# Designing an antibody Fv against the RimO N-terminal domain

This site on the MTTase N-terminal domain of *Thermus thermophilus* RimO, the ribosomal protein uS12 methylthiotransferase, posed a mixed chemical problem. Small hydrophobic side chains lay beside exposed backbone and charges of both signs, so a binder had to cover nonpolar surface without stranding polar groups.

Target sequence: AKIGFVSLGCPKALVDSEQILSRLKALGYETSPSYEEAELVIVNTCGFINEAVEESLEVIGEALKENGKVVVTGCLGARPEKIRERHPQVLAITGPGEVERVLEAVQVVLP

Starting Fv: VH: QVQLVQSGAEVKKPGASVKVSCKASGYTFTDALIHWVRQAPGQGLEWMGYIYPANGLTKYNEKFKGKATMTSDTSASTAYMELSSLRSDDTAVYYCARMILQTWAFDYWGQGTTVTVSS VL: DIVMTQSPSTLSASVGDRVTITCKASQSINFYVAWYQQKPGKAPKLLISDASTLQSGVPSRFSGSGSGTEFTLTISSLQPDDFATYFCQQTYSLSGTFGQGTKLEIK

Predicted structure:
């Protein structure tokens, strides 16, 4: 199965993204360069400042519009209320550094 | 408003089977998982497993593998749990509960179905 | 498997008392704990998710705290409606396990 991955630009998100991608490849998932070819999109968010929160919400919205199957993780996922209010159709929300919980969510929604 | 309505109480003899239903309303049935929880008389809550109606995926507590079978019918917005080869220690109240992957907690519960197994 | 251990098993208290129920996890689970209230003959009701997030419609006298391995549920001024059994649950994994419960009785 092909997974799209979007990582928003803080350095701590990069470490999580590398771990998530490595673990997904080990489970037999492939990465996709486009939302259209992906069966699922993971958005690894940033929420350190208000501008990053709004950027994260906009990127989630883009992924939902283009693909429709979105799992959110990263810093904004630790404050999920804004995500639920703005984008109630996301499939799952997890927080930063939660590689195992991301994998568990992905394996449920895309087995 | 989200609601889970379970089928009525059952009295069964040892060796029989029972199928408990859990009808969901007030949300899109395929957007959430349905978990099953057992509570034996005077005891605590015991997680049995889940089904994800969107794709039919199940996961069982090892204790209940071979005992419980979880299914769903998306056209009826209903989850089912069948218990086979009933024994007296299967006497319990069985709950269904909704869980969305945004919170991972069980935010809505069915009213419970009492299953009594006696000879 | 993540084991959740509640204490005390039974708690006697009077209306107006402040009560605290503790739950310990067998491994670090960050803040992924839910608390439920169950009255006799009724289904459990979610009170708190993510250790401290109060569910809509739950009175503000209920609060939760903790992270890692120790978590508490506090009722700041006990009301007659609060006499019930309380369960914690780890929500760290989808195979969420429950504590054994705490029965809160009128003194």
């Amino acid at each position: 199965a092909k997974i799209g991955f979007v990582s928003l630009g803080c350095p701590k998100a990069l470490v999580d993204s590398e771990q998530i991608l490595s673990r997904l490849k080990a489970l037999g998932y492939e990465t996709s360069p486009s939302y259209e070819e992906a069966e699922l999109v993971i958005v690894n968010t940033c929420g350190f400042i208000n501008e990053a929160v709004e950027e994260s919400l906009e990127v989630i919205g883009e992924a939902l519009k283009e693909n429709g199957k979105v799992v959110v993780t990263g810093c904004l996922g630790a404050r999920p209320e804004k995500i639920r209010e703005r984008h109630p159709q996301v499939l799952a929300i997890t927080g930063p550094g939660e590689v195992e919980r991301v994998l568990e969510a992905v394996q449920v929604v895309l087995p | 408003q989200v609601q889970l309505v379970q089928s009525g109480a059952e009295v069964k003899k040892p060796g029989a089977s029972v199928k408990v239903s859990c009808k969901a309303s007030g949300y899109t049935f395929t957007d959430a998982l349905i978990h099953w929880v057992r509570q034996a008389p005077g005891q605590g809550l015991e997680w049995m497993g889940y089904i994800y109606p969107a794709n039919g995926l199940t996961k069982y507590n090892e204790k209940f593998k071979g005992k419980a079978t979880m299914t769903s019918d998306t056209s009826a917005s209903t989850a089912y749990m069948e218990l086979s080869s009933l024994r007296s220690d299967d006497t319990a109240v069985y709950y269904c509960a909704r869980m969305i992957l945004q919170t991972w907690a069980f935010d809505y519960w069915g009213q419970g179905t009492t299953v009594t197994v006696s000879s | 498997d993540i084991v959740m251990t509640q204490s005390p098993s039974t708690l006697s208290a009077s209306v107006g008392d402040r009560v605290t129920i503790t739950c310990k996890a067998s491994q670090s689970i960050n803040f992924y704990v839910a608390w439920y209230q169950q009255k006799p003959g009724k289904a459990p009701k979610l009170l708190i998710s993510d250790a401290s997030t109060l569910q809509s419609g739950v009175p503000s006298r209920f609060s939760g705290s903790g992270s890692g391995t120790e978590f508490t549920l506090t009722i700041s001024s006990l009301q007659p409606d609060d006499f019930a059994t309380y369960f914690c649950q780890q929500t760290y994994s989808l195979s969420g396990t429950f504590g054994q419960g705490t029965k809160l009785e009128i003194k």

Numbering is sequential along each chain. Binder residues are marked HC (heavy chain) or LC (light chain), and unmarked residues belong to the target. All structures were predicted, and every effect came from comparing computed interfaces rather than from measurement. Each variant was built on the best design so far, called the baseline.

## 1. HC N55I, HC L101Q, HC Q102L

HC N55 hydrogen-bonded to the V108 backbone, HC L101 paired backbones with I93, and HC Q102 bonded to R84 and the V90 backbone. Predicted binding after these substitutions was far weaker. No reliable pose emerged, leaving the cause unresolved.

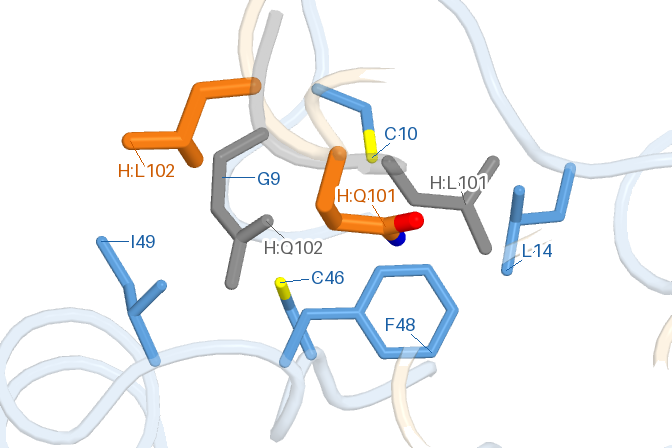
HC Q102L and HC L101Q near C10, L14 and F48, with the old binder overlaid on the new pose (old side chains gray, new orange, target residues blue). Only one of the repeated predictions is pictured each time, with dashes for its possible hydrogen bonds; the text follows the consensus of the predictions, so the two can differ.

## 2. HC L57T, LC Y92W, LC L94K

HC L57 rested on V108 and P111, LC Y92 on R101, and LC L94 on E104. With these substitutions in place, the modelled target was engaged worse than by the baseline. LC W92 preserved its contacts and LC K94 formed a salt bridge with E104, but HC T57 only grazed the target. Thinner packing and lost hydrogen bonds to R84 and R101 elsewhere may have outweighed the bridge.

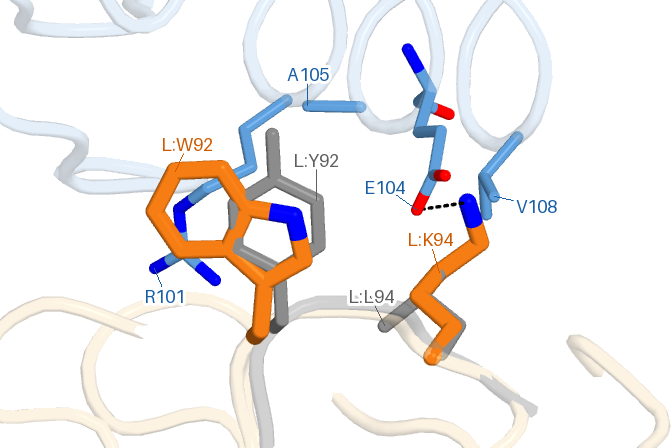
LC L94K and LC Y92W beside R101, E104 and V108.

## 3. HC Q102G, HC W104R

In CDR-H3, HC Q102 lay against V90 and I93, and HC W104 against R101 and E104. When both were replaced, predicted binding went down. Glycine kept only the backbone bond to R84, while arginine paired with E104 but approached the positive R101. Lost packing and charge repulsion were both plausible costs.

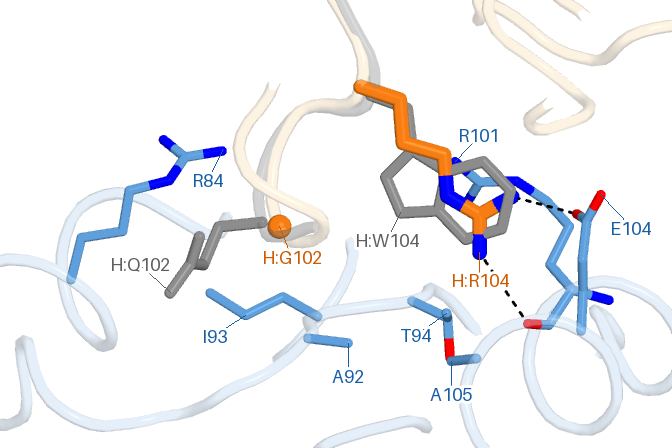
HC Q102G and HC W104R with R84, I93, R101 and E104.

## 4. HC L101V, HC W104Y, LC T53N

HC L101 contacted A92 and I93, HC W104 covered R101 and E104, and LC T53 skimmed E81. Binding after these substitutions was computed to be far weaker. The pose was too uncertain to explain why such conservative changes cost so much.

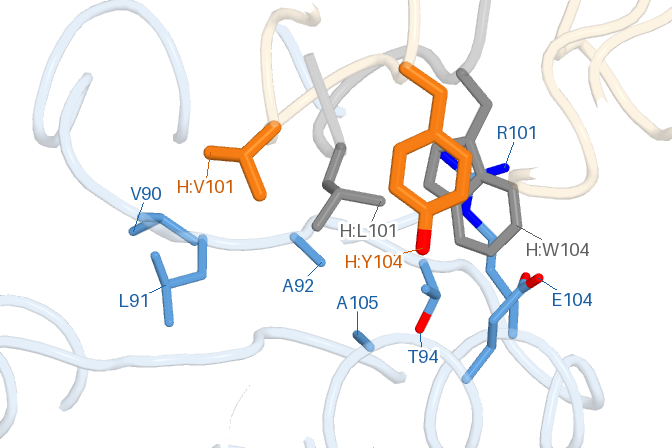
HC L101V and HC W104Y near A92, R101 and E104.

## 5. HC I100Y, HC Q102I

HC I100 had no persistent target contact, while HC Q102 held a polar side chain against V90 and I93. With both substitutions in place, predicted engagement was better, and this variant became the baseline.

HC I102 kept the backbone bond to R84 and nestled among R84, V90, A92 and I93. HC L101 reached V108, and HC W104 bonded to the I93 backbone. Isoleucine probably suited this largely nonpolar patch, although HC Y100, still without steady contact, could have helped indirectly.

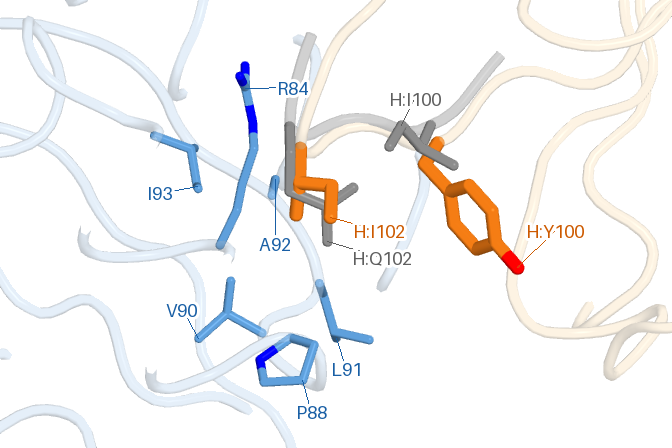
HC Q102I and HC I100Y with R84, V90, A92 and I93.

## 6. HC I102S, HC W104R, LC T53S

HC I102 filled the V90 patch, HC W104 touched I93 and R101, and LC T53 brushed E81. When these were replaced, predicted binding stayed about level. HC S102 paired backbones with L91, HC R104 bridged to E104, and LC S53 bonded to E81. These gains may have offset the loss of the backbone bond between HC L101 and I93.

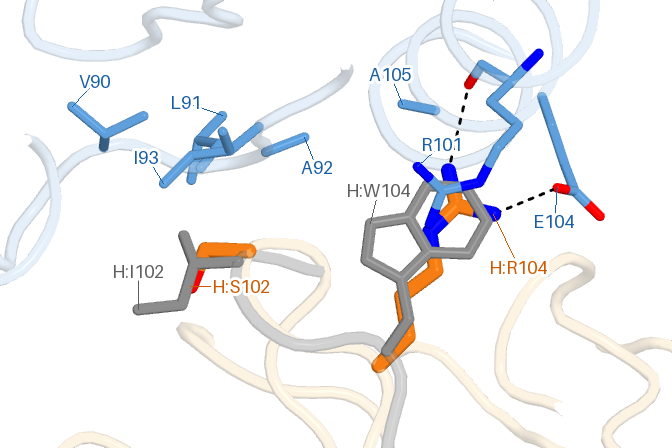
HC I102S and HC W104R beside L91, I93, R101 and E104.

## 7. HC L57N, HC T103D, LC S93W

HC L57 leaned on V108 and HC T103 on R84, while LC S93 scarcely reached E104. Modelled binding after these substitutions was about the same. HC N57 bonded to the Q107 and V108 backbones, HC D103 formed a salt bridge with R84, and LC W93 met E100 and R101. HC W104 lost its bond to I93, perhaps cancelling the gains.

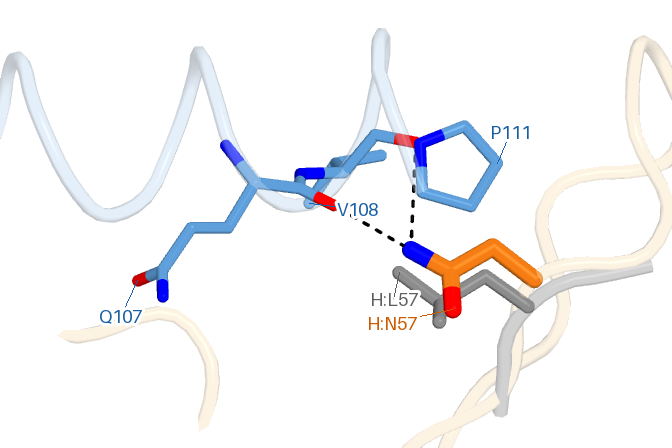
HC L57N beside Q107, V108 and P111.

## 8. HC L33F, HC Y52M, HC W104Q

HC L33 and HC Y52 pressed against V108, and HC W104 spanned I93 and R101. With these substitutions in place, predicted engagement was far worse. No dependable pose was found, so disrupted packing at either patch remained a conjecture.

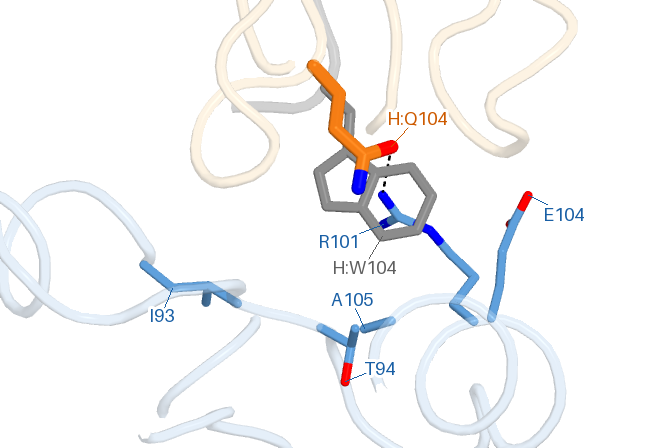
HC W104Q near I93, T94 and R101.

## 9. HC L101K, LC Y92E, LC L94R

HC L101 sat among A92, A105 and V108, while LC Y92 and LC L94 held R101 and E104, respectively. When all three became charged, computed binding fell sharply. The Fv could not be placed with confidence. Lysine would be costly to bury in a nonpolar patch, but its effect was not isolated.

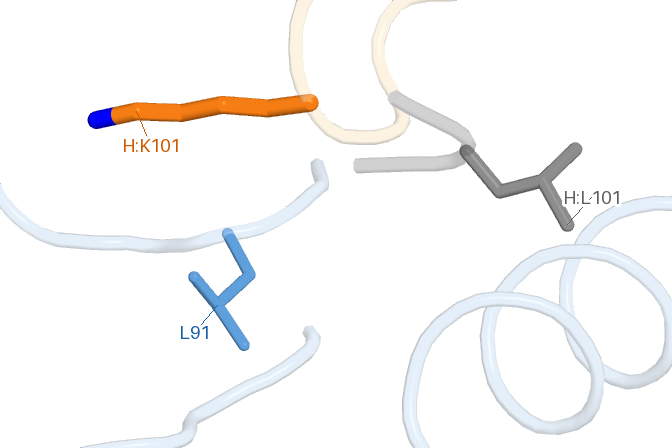
HC L101K near L91, with the old binder overlaid on the new pose.

## 10. HC L57A, HC I102T, HC T103D

HC L57 touched V108, HC I102 covered the V90 patch, and HC T103 lay against R84. Predicted binding after these substitutions was stronger, and all three entered the baseline.

HC A57 contacted P111, HC T102 retained packing with V90, A92 and I93, and HC D103 bridged to R84. HC N55 also gained a bond to the V109 backbone, although HC W104 lost its bond to I93. Threonine, branched like isoleucine, probably preserved the fit. The salt bridge could not simply take the credit, having appeared in variant 7 without a net gain.

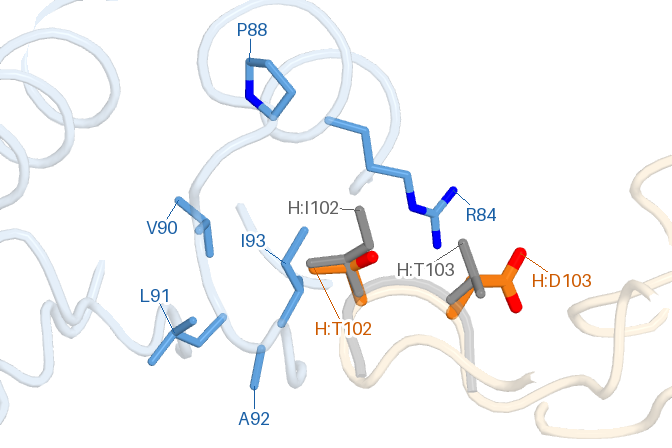
HC I102T and HC T103D with R84, V90, A92 and I93.

## 11. HC G56D, HC F106M

Neither HC G56 in CDR-H2 nor HC F106 in CDR-H3 touched the target consistently. With both replaced, the modelled target was engaged about as well as by the baseline. The new residues also stayed off the interface, which probably explained the tolerance, although HC W104 picked up contacts with I93 and T94.

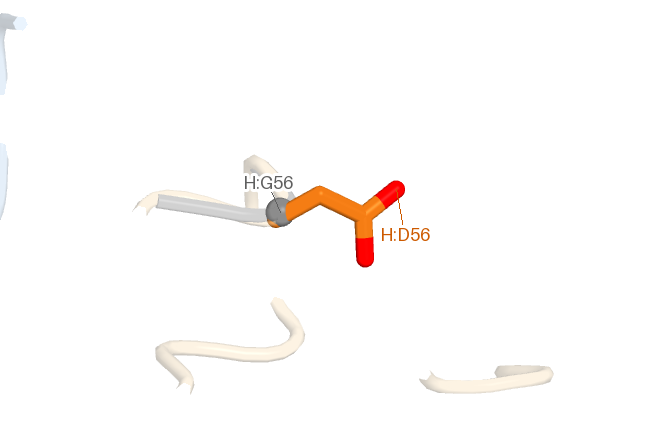
HC G56D, with no target residue close enough to draw.

## 12. HC T102S, HC W104R

HC T102 lay against V90, A92 and I93, and HC W104 against R101. When these substitutions were made, predicted binding hardly moved. Serine bonded through its backbone to L91 and arginine paired with E104, but the V90 contact and the bond from HC L101 to I93 disappeared. The trade appeared roughly even.

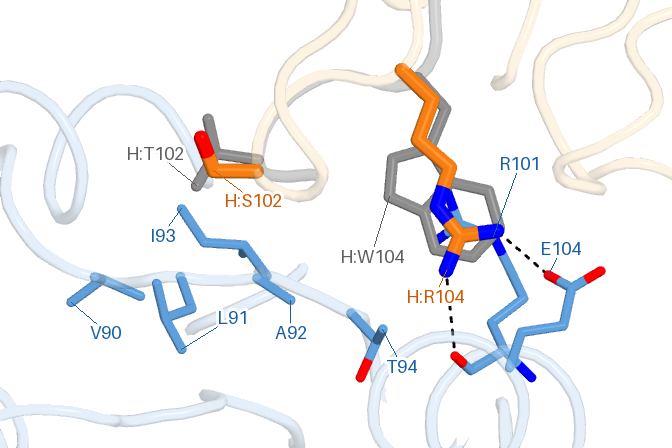
HC T102S and HC W104R near L91, I93, R101 and E104.

## 13. HC A57N, HC D103T, HC A105V

HC A57 touched P111, HC D103 paired with R84, and HC A105 had no lasting target contact. Computed binding after these substitutions was slightly stronger, making this the new baseline.

HC N57 bonded to the Q107 and V108 backbones, while HC T103 stayed against R84 without the salt bridge. HC L101 gained A105, and HC W104 gained I93 and T94. Asparagine's amide probably suited the exposed backbone at the helix end, though HC V105, itself off the interface, might have adjusted CDR-H3.

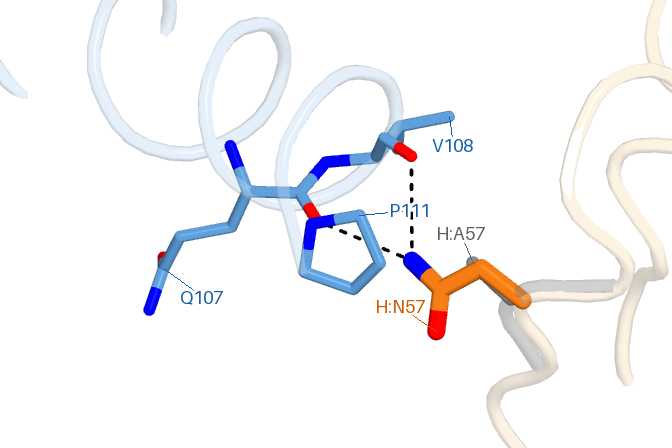
HC A57N beside Q107, V108 and P111.

## 14. HC N57V, HC T102G, HC T103D

HC N57 bonded to the helix end, HC T102 occupied the V90 patch, and HC T103 touched R84. With these substitutions in place, predicted engagement was far worse. Valine met only P111, glycine kept only its backbone bond, and aspartate hardly reached R84. HC W104 also lost I93 and T94, suggesting that CDR-H3 had loosened from the target strand.

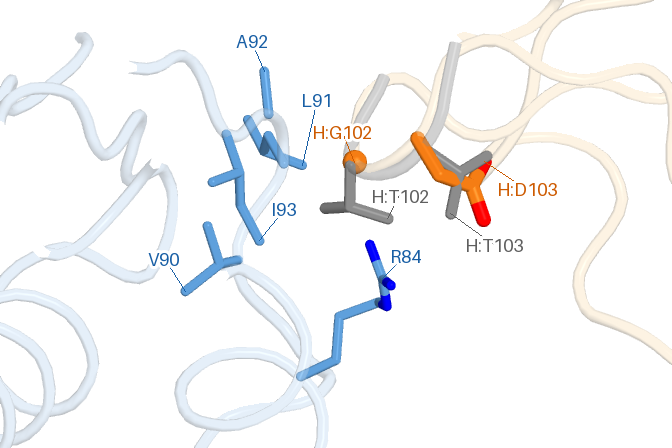
HC T102G and HC T103D with R84, V90 and I93.

## 15. HC N55R, HC T102S, HC W104R

HC N55 bonded to the V108 and V109 backbones, while HC T102 and HC W104 lined the strand around I93. When these were replaced, modelled binding went down. HC S102 and HC R104 repeated the trade seen in variant 12. HC R55 kept the V109 bond but lost that to V108 and approached the positive K69. Repulsion and a looser hold on the helix end probably contributed.

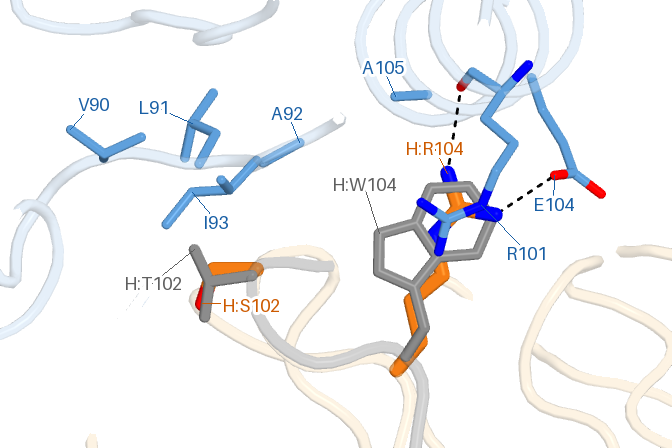
HC T102S and HC W104R beside L91, I93, R101 and E104.

## 16. HC Y52V, HC W104Q, LC Y92E

HC Y52 covered V108 and V109, HC W104 contacted I93, T94 and R101, and LC Y92 lay along R101. Predicted binding after these substitutions was far weaker. Valine reached only V108, while glutamine and glutamate hydrogen-bonded to R101 without packing against it. HC L101 lost its bond to I93 as well. Removing so much aromatic surface was the likely cause.

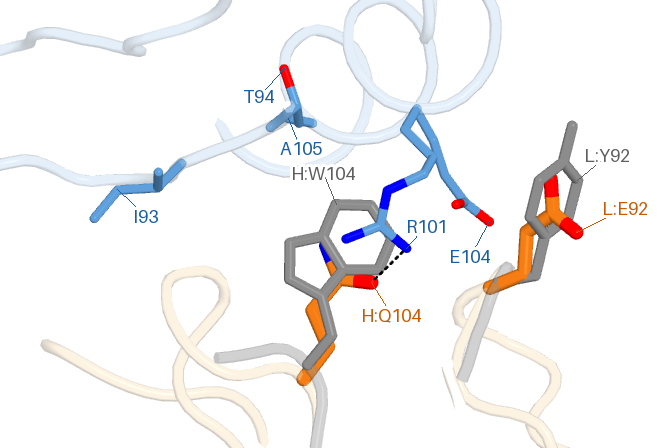
HC W104Q and LC Y92E near I93, T94 and R101.

## 17. HC Y50V, HC N57G, LC Y32D

HC Y50 touched V108, HC N57 bonded to the helix end, and LC Y32 bonded to E98 and R101. With these substitutions in place, computed engagement was slightly worse. Both HC positions lost steady contact, and LC D32 paired with R101 while sitting near the negative E98. That salt bridge, and another from HC K59 to E104, may have cushioned the losses.

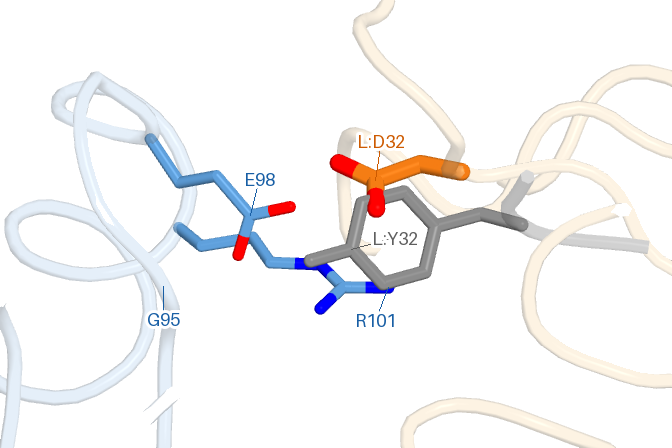
LC Y32D with G95, E98 and R101.

## 18. HC T102S, HC W104R

HC T102 contacted R84, V90, A92 and I93, and in this baseline HC W104 reached I93 and T94 as well as R101. When both were replaced, predicted binding dipped slightly. The L91 bond and E104 salt bridge returned, while HC L101 lost I93 and A105. Tryptophan probably had more to lose here than in variant 12. Variant 15 differed only by HC N55R, implicating that substitution in its larger drop.

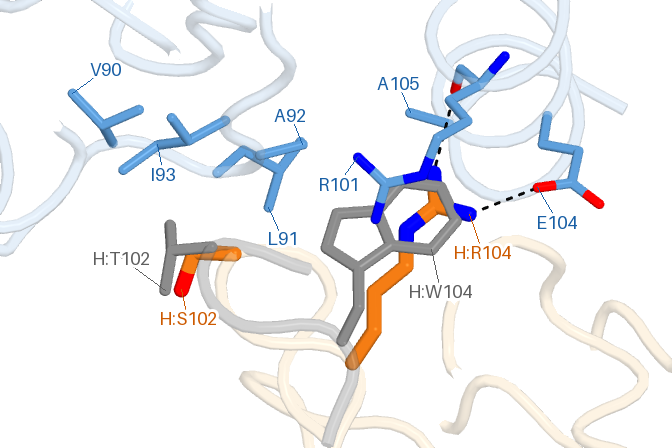
HC T102S and HC W104R with L91, I93, R101 and E104.

## 19. HC N55I, HC N57F, LC S93Y

HC N55 and HC N57 bonded to the backbone from Q107 to V109, and LC S93 grazed E104. Predicted binding after these substitutions was about the same. HC I55 rested on P111, HC F57 on V108 and P111, and LC Y93 on E104. Added packing apparently compensated for the lost hydrogen bonds.

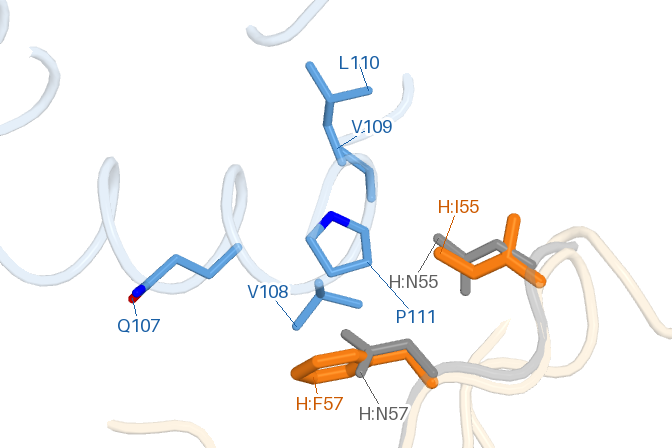
HC N57F and HC N55I beside Q107, V108, V109 and P111.

## What the predictions favored

Variant 13 was the best design overall, with a confidently modelled interface and far better predicted binding than the starting Fv. It carried HC L57N, HC I100Y, HC Q102T and HC A105V.

Final Fv: VH: QVQLVQSGAEVKKPGASVKVSCKASGYTFTDALIHWVRQAPGQGLEWMGYIYPANGNTKYNEKFKGKATMTSDTSASTAYMELSSLRSDDTAVYYCARMYLTTWVFDYWGQGTTVTVSS VL: DIVMTQSPSTLSASVGDRVTITCKASQSINFYVAWYQQKPGKAPKLLISDASTLQSGVPSRFSGSGSGTEFTLTISSLQPDDFATYFCQQTYSLSGTFGQGTKLEIK

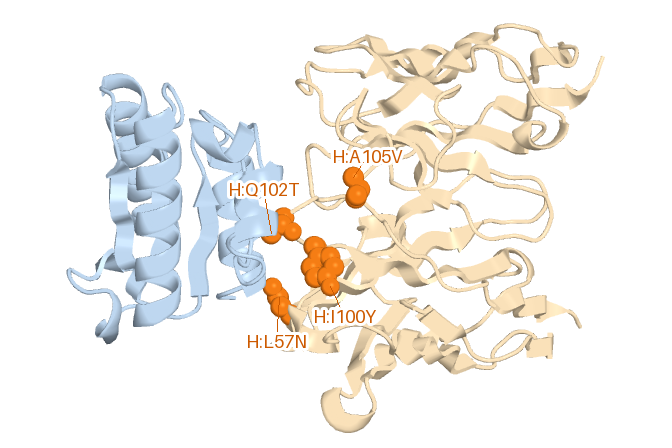
The final complex, with the target pale blue, the binder pale orange and side chains that differ from the start as orange spheres.

The predictions favored a CDR-H3 fitted closely to the strand from A92 to T94. HC L101 supplied nonpolar packing and backbone pairing with I93. HC position 102 did best with threonine or isoleucine against V90, A92 and I93. Serine was roughly tolerated, whereas both glycine variants fell back. No variant replacing HC W104 improved on its baseline, even when arginine gained a salt bridge.

At the helix end, the favored arrangement surrounded V108 with HC L33, HC Y50 and HC Y52, while HC N55 and HC N57 bonded to exposed backbone. Larger hydrophobic residues at those last positions did about as well alongside LC S93Y. The light chain held R101 with LC Y32, LC Y92 and the LC T91 backbone, and E104 with LC L94.

The predictions argued against stripping several aromatic side chains, replacing HC L101, or placing a positive charge at HC position 55, although most of this evidence came from combined substitutions. New salt bridges were no reliable route to improvement. The better designs combined close packing with hydrogen bonds to the target's backbone.